# Designing an antibody Fv against a Chloroflexota nucleotidyltransferase domain-containing protein

The target is a nucleotidyltransferase domain-containing protein from a Chloroflexota bacterium.

Target sequence: MNPRRTRQVRTRKNKRVAPREIRAVVKKITQHFDPERVILFGSYAYGKPNAFSDVDLLVVLKTHERPRAKQIEIVRALSPHPFGMDILVRTPEQLEQRIRLGDPFMQEIAQRGKVLYERPRR

Starting Fv, numbered sequentially along each chain: VH: EVQLQESGPSLVKPSQTLSLTCSVTGDSVDLGRWSWIRKFPGNKLEYMGYIHIDGNTYYHPSLKSRISITRDTSKNQYYLQLNSVTTEDTATYYCASNWQQVWGAGTTVTVSS VL: DIVLTQSPATLSVTPGDSVSLSCRASQSVVFDLHWYQQKSHESPRLLIKYAFLKMSGIPSRFSGSGSGTDFTLSINSVETEDFGMYFCQQTAHSPSTFGGGTKLEIK

Predicted complex (target, then binder):
């Protein structure tokens, strides 16, 4: 086996996704979809991410489409993906309702999530 | 784990520019929302503004003509500049992260001749 | 600008008493209303986000309620470490604004 090929196969960096890589994805989302807010959650916001951790993003935007359909659209627009990511879409009204109803997943995002982008008001 | 610390002068003369630094550890100023808030004598709080991920800024309308919030990602710092200060700008200045979940210790600035 | 009116300006209580602090907005903020505690010579501490959502590590004696224009922070059985200033903040409208504060002090 070629030593250089073996070394390349054996070498794996335990490297989390850098902030500027996340910023580039967020910029693409904001330019193409004009969301109200993009919120980082999960291990990259309030945990200890490793090289295998996905970047978890909540995209808050108004849409008449189903959120799942919009999620697929956003995921496709970001292809090819520079790193592992999970994209979740909620309307502003859905986010409010879920927090009010005591949804523990949405409450954790509201409590601990990091707002990466917010549309300027007015 | 995230810590913010304000630094800068404690005394500034009227008409000068107030310049403050927020040094951040445990997080990157490249991401999120990084705010400046001040507390006047008498305990009135004012949200001065913030800088976001793409360098987009928001400023309180009453300050917009004389405020600037900037960052230096290589130093992991962000800054407040407030031009043409008066005695009414005497306050304790705070930097804050992520919807004010984490605040710096605050620095008191007196504007006095 | 949205004016937040906090009342009373001062509450004098004995430890163990239960209290309610009011924040009223000049127009609806839906539930984008947040509560802070600030003790003497300390920076503010976020207690409650979105009117009712307690932040991690906040004692169970604190609770928030309300929507629209009328909001309440409740402290059941005040403890000595609870004395200090309490502020509300709205983030529904630009600019974001704070209330004038309520001082919770020992009787």
């Amino acid at each position: 086996m070629n030593p250089r090929r073996t070394r390349q196969v054996r070498t794996r960096k335990n490297k989390r996704v850098a902030p500027r890589e996340i910023r580039a994805v967020v910029k693409k989302i904001t330019q193409h979809f004009d969301p109200e807010r993009v919120i980082l959650f999960g291990s990259y916001a309030y945990g200890k991410p490793n090289a295998f951790s996905d970047v978890d993003l909540l995209v808050v935007l108004k849409t008449h489409e189903r959120p799942r359909a919009k999620q697929i659209e956003i995921v496709r627009a970001l292809s090819p993906h520079p790193f592992g990511m999970d994209i979740l879409v909620r309307t502003p009204e859905q986010l409010e309702q879920r927090i009010r109803l005591g949804d523990p997943f949405m409450q954790e995002i509201a409590q601990r999530g990091k707002v990466l982008y917010e549309r300027p008001r007015r | 784990e995230v810590q913010l610390q304000e630094s800068g002068p404690s005394l500034v003369k009227p008409s000068q520019t107030l310049s403050l630094t927020c040094s951040v550890t445990g997080d990157s100023v490249d991401l999120g929302r990084w705010s400046w808030i001040r507390k006047f004598p008498g305990n009135k709080l004012e949200y001065m503004g913030y800088i976001h991920i793409d360098g987009n800024t928001y400023y309180h309308p009453s300050l917009k003509s004389r405020i600037s919030i900037t960052r230096d990602t290589s130093k992991n710092q962000y800054y407040l500049q407030l031009n043409s200060v008066t005695t009414e700008d005497t306050a304790t200045y705070y930097c804050a992260s992520n919807w004010q979940q984490v605040w710096g210790a605050g620095t008191t600035v007196t504007v006095s001749s | 600008d949205i004016v937040l009116t906090q009342s009373p300006a001062t509450l004098s209580v004995t430890p163990g008493d239960s209290v309610s602090l009011s924040c009223r907005a000049s127009q609806s903020v839906v539930f984008d209303l947040h509560w802070y505690q600030q003790k003497s010579h300390e920076s503010p501490r976020l207690l409650i986000k979105y009117a009712f959502l307690k932040m991690s590590g906040i004692p169970s004696r604190f609770s928030g309620s309300g929507s629209g224009t009328d909001f309440t922070l409740s402290i059941n059985s005040v403890e000595t470490e609870d004395f200090g200033m309490y502020f509300c903040q709205q983030t529904a409208h630009s600019p974001s604004t704070f209330g004038g504060g309520t001082k919770l002090e020992i009787k």

All structures and effects described here are computational predictions for the binding interface, not measurements.

## 1. Heavy-chain G32->S + H52->Y

Problem: Heavy-chain G32, in CDR-H1, grazes target K114, V115 and L116, while H52, in CDR-H2, rests against target Y117 and E118. What happens when both grow?

Solution: The mutant is computed to be strongly unfavorable and has no reliable bound pose. Crowding against the target strand is plausible, but either mutation could be responsible.

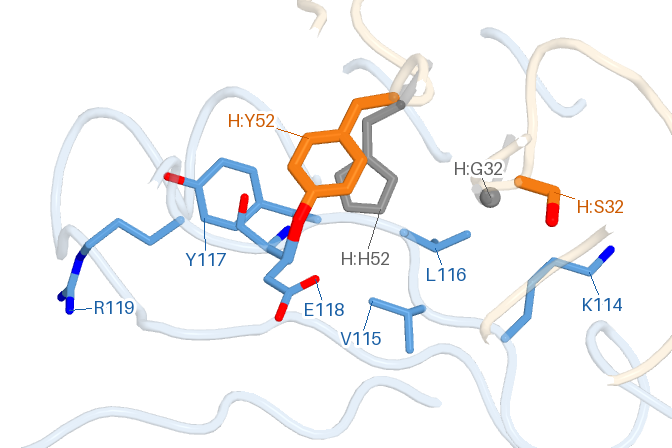
Heavy-chain G32->S + H52->Y beside target K114 to R119, with old side chains in gray, new ones in orange and target residues in blue. Throughout, dashed lines are the polar contacts of just the one model drawn; only those that persist from model to model count as bonds in the text.

## 2. Heavy-chain G32->Q

Problem: Heavy-chain G32 only brushes target K114 to L116. How does glutamine fare there, with nothing else changed?

Solution: This too is computed to be strongly unfavorable, and the complex cannot be placed with confidence. Both replacements of G32 fit the idea that this position has no room for a side chain, or needs a backbone shape that glycine allows.

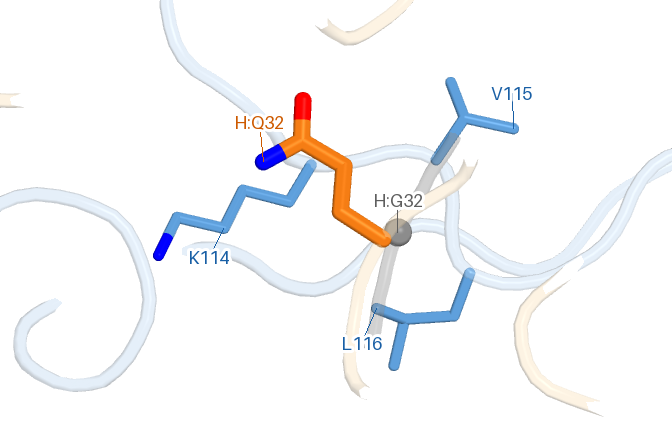
Heavy-chain G32->Q with target K114, V115 and L116.

## 3. Light-chain S94->Q

Problem: Light-chain S94, in CDR-L3, lightly meets target R121 and R122. What does a longer polar side chain do?

Solution: The computed effect is neutral, so the parent sequence stays. Q94 leans on target P120, but this end of the target may be too exposed for that contact to matter.

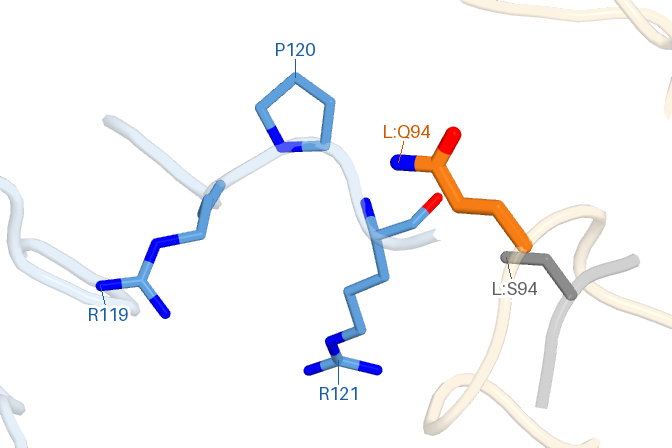
Light-chain S94->Q with target R119, P120 and R121.

## 4. Heavy-chain N98->R

Problem: Heavy-chain N98, in CDR-H3, hydrogen-bonds to the backbone of target G113 and lies against K114. What follows from arginine here?

Solution: The mutation is computed to be highly unfavorable, leaving no trustworthy pose. A long, positive side chain probably fits poorly beside the target's lysine.

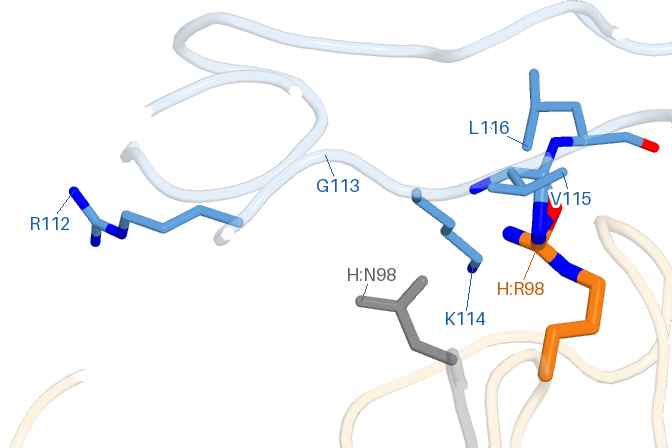
Heavy-chain N98->R with target R112 to L116.

## 5. Heavy-chain R33->L

Problem: Heavy-chain R33, in CDR-H1, forms a salt bridge with target E118. What comes of exchanging it for leucine?

Solution: The exchange is computed to be favorable, and the mutant becomes the parent sequence. L33 packs against target V115, and their backbones hydrogen-bond, although heavy-chain L31 loses touch with target R23. A compact nonpolar side chain may let the loop settle against the strand, outweighing the salt bridge.

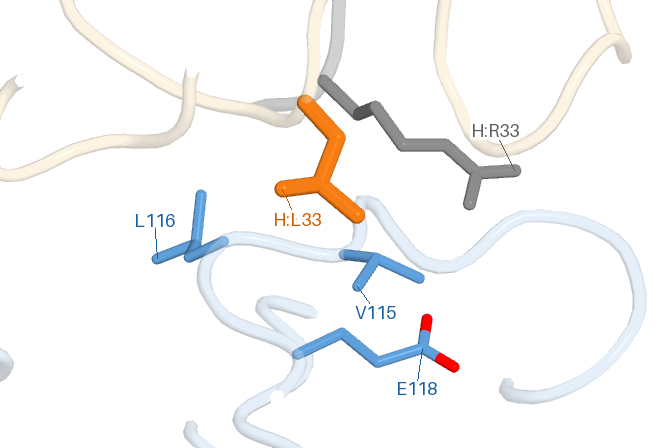
Heavy-chain R33->L with target V115, L116 and E118.

## 6. Heavy-chain H52->N

Problem: In the new parent sequence, heavy-chain H52 rests on target Y117. How does asparagine compare?

Solution: Asparagine is computed to be strongly favorable and is carried forward. N52 keeps the Y117 contact and adds a hydrogen bond to the backbone of target E118. Heavy-chain D30, L33 and Y50 gain packing against target R20, Y117 and E118, respectively, while light-chain hydrogen bonds to target R37 and R121 disappear. The small amide probably bonds to the strand while letting its neighbors draw closer.

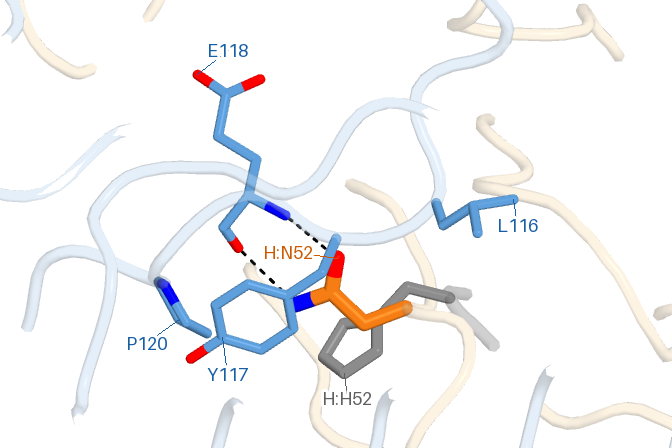
Heavy-chain H52->N with target L116, Y117, E118 and P120.

## 7. Light-chain K54->R

Problem: Light-chain K54, in CDR-L2, uses its backbone to hydrogen-bond with target Q111. Does the choice of basic residue matter?

Solution: The swap is computed to make no real difference and is not kept. R54 forms the same bond, as expected of a backbone contact, though heavy-chain D30 stops packing against target R23.

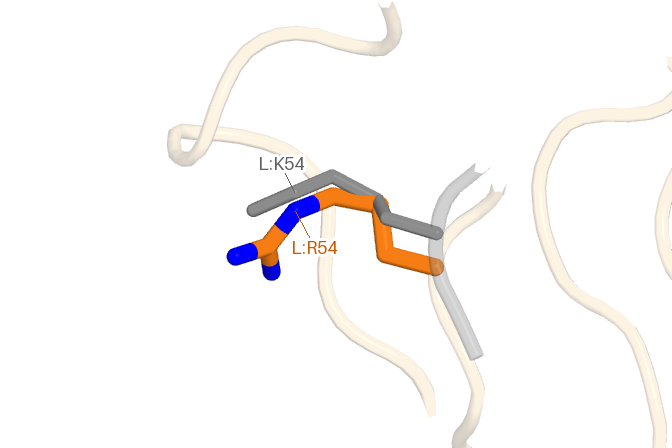
Light-chain K54->R, with no target residue near enough to be drawn.

## 8. Heavy-chain S28->D + light-chain D32->Y

Problem: Heavy-chain S28, in CDR-H1, sits against target P19, while light-chain D32, in CDR-L1, has no lasting target contact. What do these mutations do together?

Solution: The pair is computed to be neutral, and the parent sequence stands. D28 still meets P19, and Y32 packs against target R121. However, light-chain S94 loses its packing on R121 and heavy-chain Y50 its hydrogen bond to the target R119 backbone, so gains and losses may cancel.

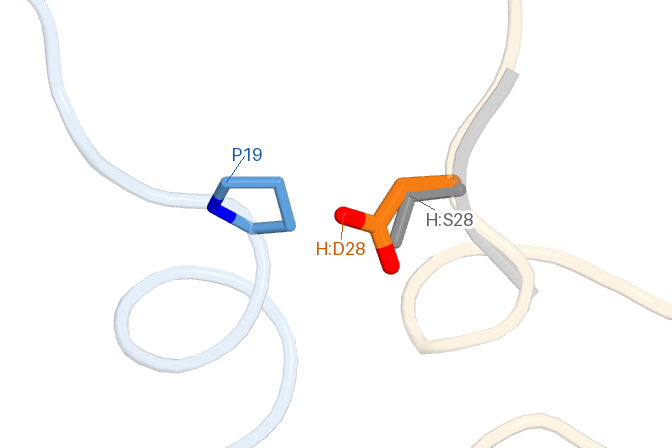
Heavy-chain S28->D with target P19.

## 9. Heavy-chain N52->R + light-chain F52->L

Problem: Heavy-chain N52 contacts target Y117 and the E118 backbone. Light-chain F52, in CDR-L2, covers target I99 and R100. What if the first grows and the second shrinks?

Solution: This combination is computed to be strongly unfavorable. R52 retains both contacts, while light-chain L52 keeps only R100. Heavy-chain S28, D30 and L33 lose their packing against target P19, R20 and Y117, respectively. Arginine's bulk may displace CDR-H1, but this mutant alone cannot separate the two mutations.

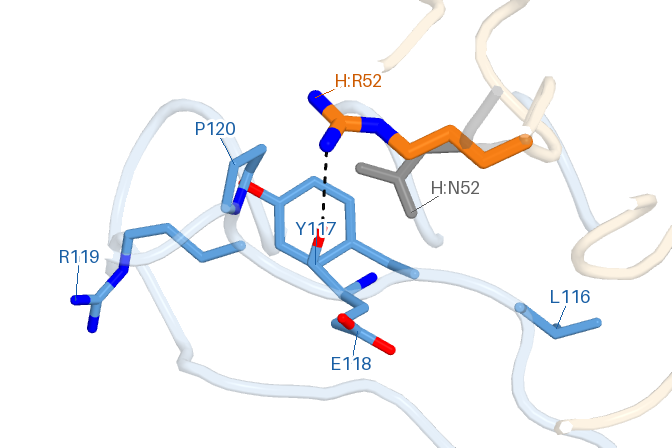
Heavy-chain N52->R with target L116 to P120.

## 10. Heavy-chain W99->A + light-chain F52->L

Problem: Heavy-chain W99, in CDR-H3, lies on target V115, and light-chain F52 on target I99 and R100. What is the effect of removing both aromatic side chains?

Solution: The computed result is essentially unchanged, and neither mutation is kept. A99 hardly reaches V115, and L52 holds only R100. Light-chain Y50, G66 and S94 gain contacts with target R37, R100 and P120, while heavy-chain D30 and Y50 lose some of theirs. A shift toward the light chain may compensate.

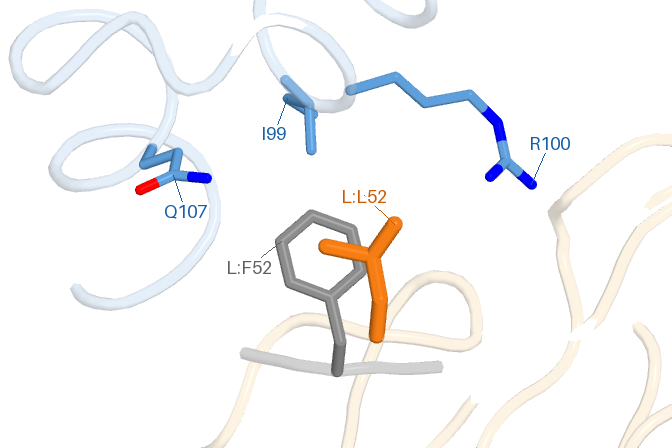
Light-chain F52->L with target I99, R100 and Q107.

## 11. Heavy-chain N56->S + light-chain A51->V

Problem: Heavy-chain N56, in CDR-H2, skims target P120, and light-chain A51, in CDR-L2, makes no consistent target contact. How do these peripheral mutations fare?

Solution: Together they are computed to be favorable, and both enter the parent sequence. S56 only grazes target Y117, and V51 still has no steady partner, so their own contacts do not explain the gain.

Elsewhere, heavy-chain W99 hydrogen-bonds to target E118, and target R121 gains a salt bridge with light-chain D32 and a hydrogen bond with the light-chain T91 backbone. Heavy-chain Y50 loses its bond to target R119, and light-chain S94 its packing on R121. The effect is probably indirect and cannot be assigned to either mutation.

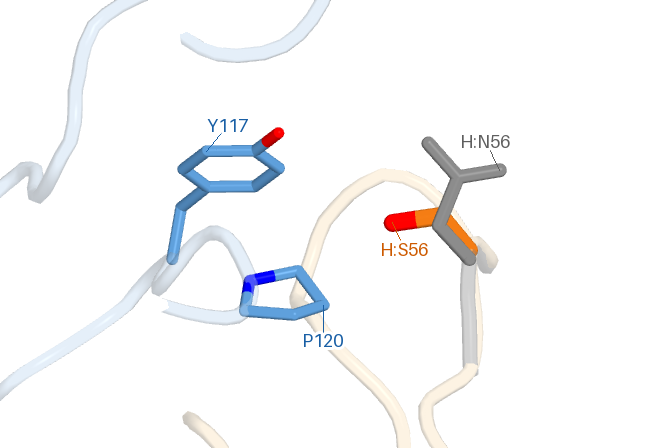
Heavy-chain N56->S with target Y117 and P120.

## 12. Light-chain F52->L

Problem: Light-chain F52 now packs against target I99 only. What does leucine do on its own?

Solution: Alone, it is computed to be neutral, so F52 remains. L52 trades I99 for target R100. Light-chain F31, M55 and G66 gain contacts with target L95, Q111 and R100, while S94 loses a bond to target R122. This tolerance points to heavy-chain N52->R as the likelier problem in mutant 9, although the parent sequence differs.

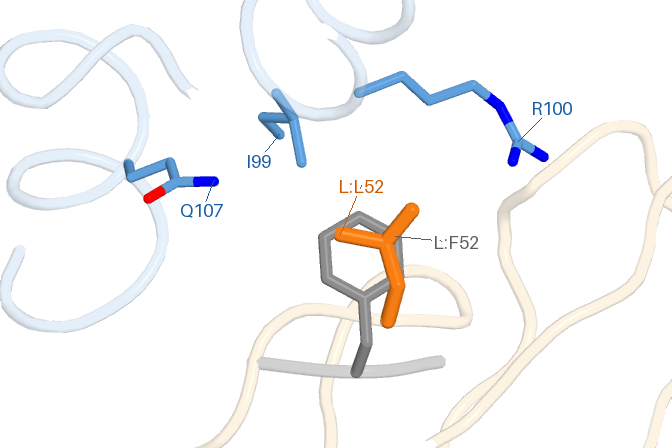
Light-chain F52->L with target I99, R100 and Q107.

## 13. Heavy-chain S28->I

Problem: Heavy-chain S28 touches target P19. How does a branched hydrophobic residue compare?

Solution: No clear change is computed, and the parent sequence is retained. I28 meets the same proline, with some reshuffling of light-chain contacts. Serine, aspartate and isoleucine all reach P19, suggesting an undemanding position.

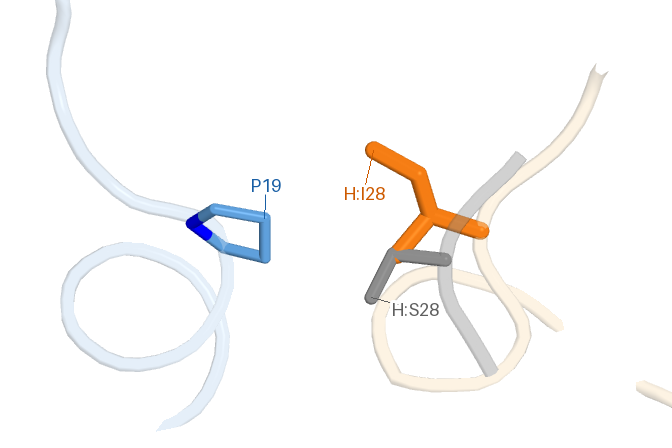
Heavy-chain S28->I with target P19.

## 14. Heavy-chain I53->W + light-chain F31->R

Problem: Heavy-chain I53, in CDR-H2, nestles among target R23, V26 and L116, sharing a backbone hydrogen bond with L116. Light-chain F31, in CDR-L1, lies against target E96 and I99. What happens when both are replaced?

Solution: The mutant is computed to be strongly unfavorable, with no dependable pose. Tryptophan may overfill the space between helix and strand, and arginine may suit I99 poorly, but neither is tested alone.

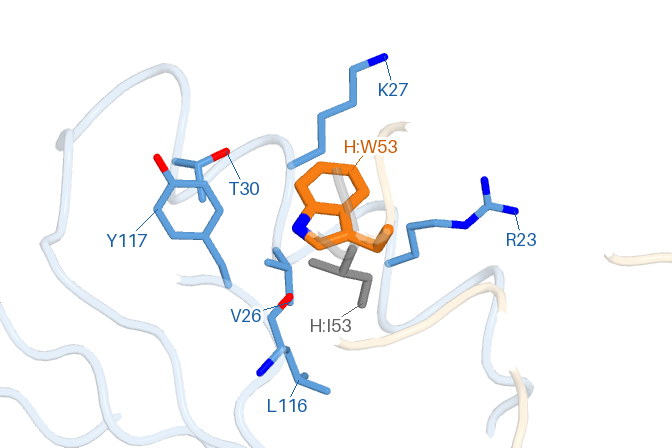
Heavy-chain I53->W with target R23, V26, K27, T30, L116 and Y117.

## What this target wants

The best design is mutant 11, carrying heavy-chain R33->L + H52->N + N56->S and light-chain A51->V. It is computed to be strongly favorable relative to the start, with a confidently predicted interface.

Best sequence: VH: EVQLQESGPSLVKPSQTLSLTCSVTGDSVDLGLWSWIRKFPGNKLEYMGYINIDGSTYYHPSLKSRISITRDTSKNQYYLQLNSVTTEDTATYYCASNWQQVWGAGTTVTVSS VL: DIVLTQSPATLSVTPGDSVSLSCRASQSVVFDLHWYQQKSHESPRLLIKYVFLKMSGIPSRFSGSGSGTDFTLSINSVETEDFGMYFCQQTAHSPSTFGGGTKLEIK

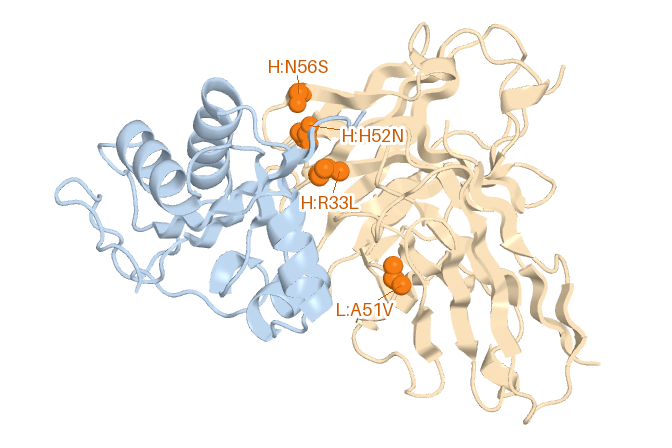
The whole final complex, with the target in pale blue, the binder in pale orange and side chains that differ from the start as orange spheres.

The predictions favor a close fit along the target strand from K114 to E118. On the heavy chain, that means glycine at 32, leucine at 33 against target V115, and a small amide at 52 to bond with the target E118 backbone. Aliphatic heavy-chain L31 and I53 pack between this strand and the neighboring helix, while acidic D27 and D30 pair with target K114 and R23.

On the light chain, the favored model places hydrophobic F31, Y50, F52 and L53 around target I99, and acidic D32 against target R121. Heavy-chain 28 and light-chain 52, 54 and 94 appear tolerant of the substitutions tried.

The predictions argue against a side chain at heavy-chain 32, arginine at heavy-chain 98 and probably 52, and the pairing of heavy-chain W53 with light-chain R31. Near the central strand, they favor compact residues that leave room for backbone hydrogen bonds.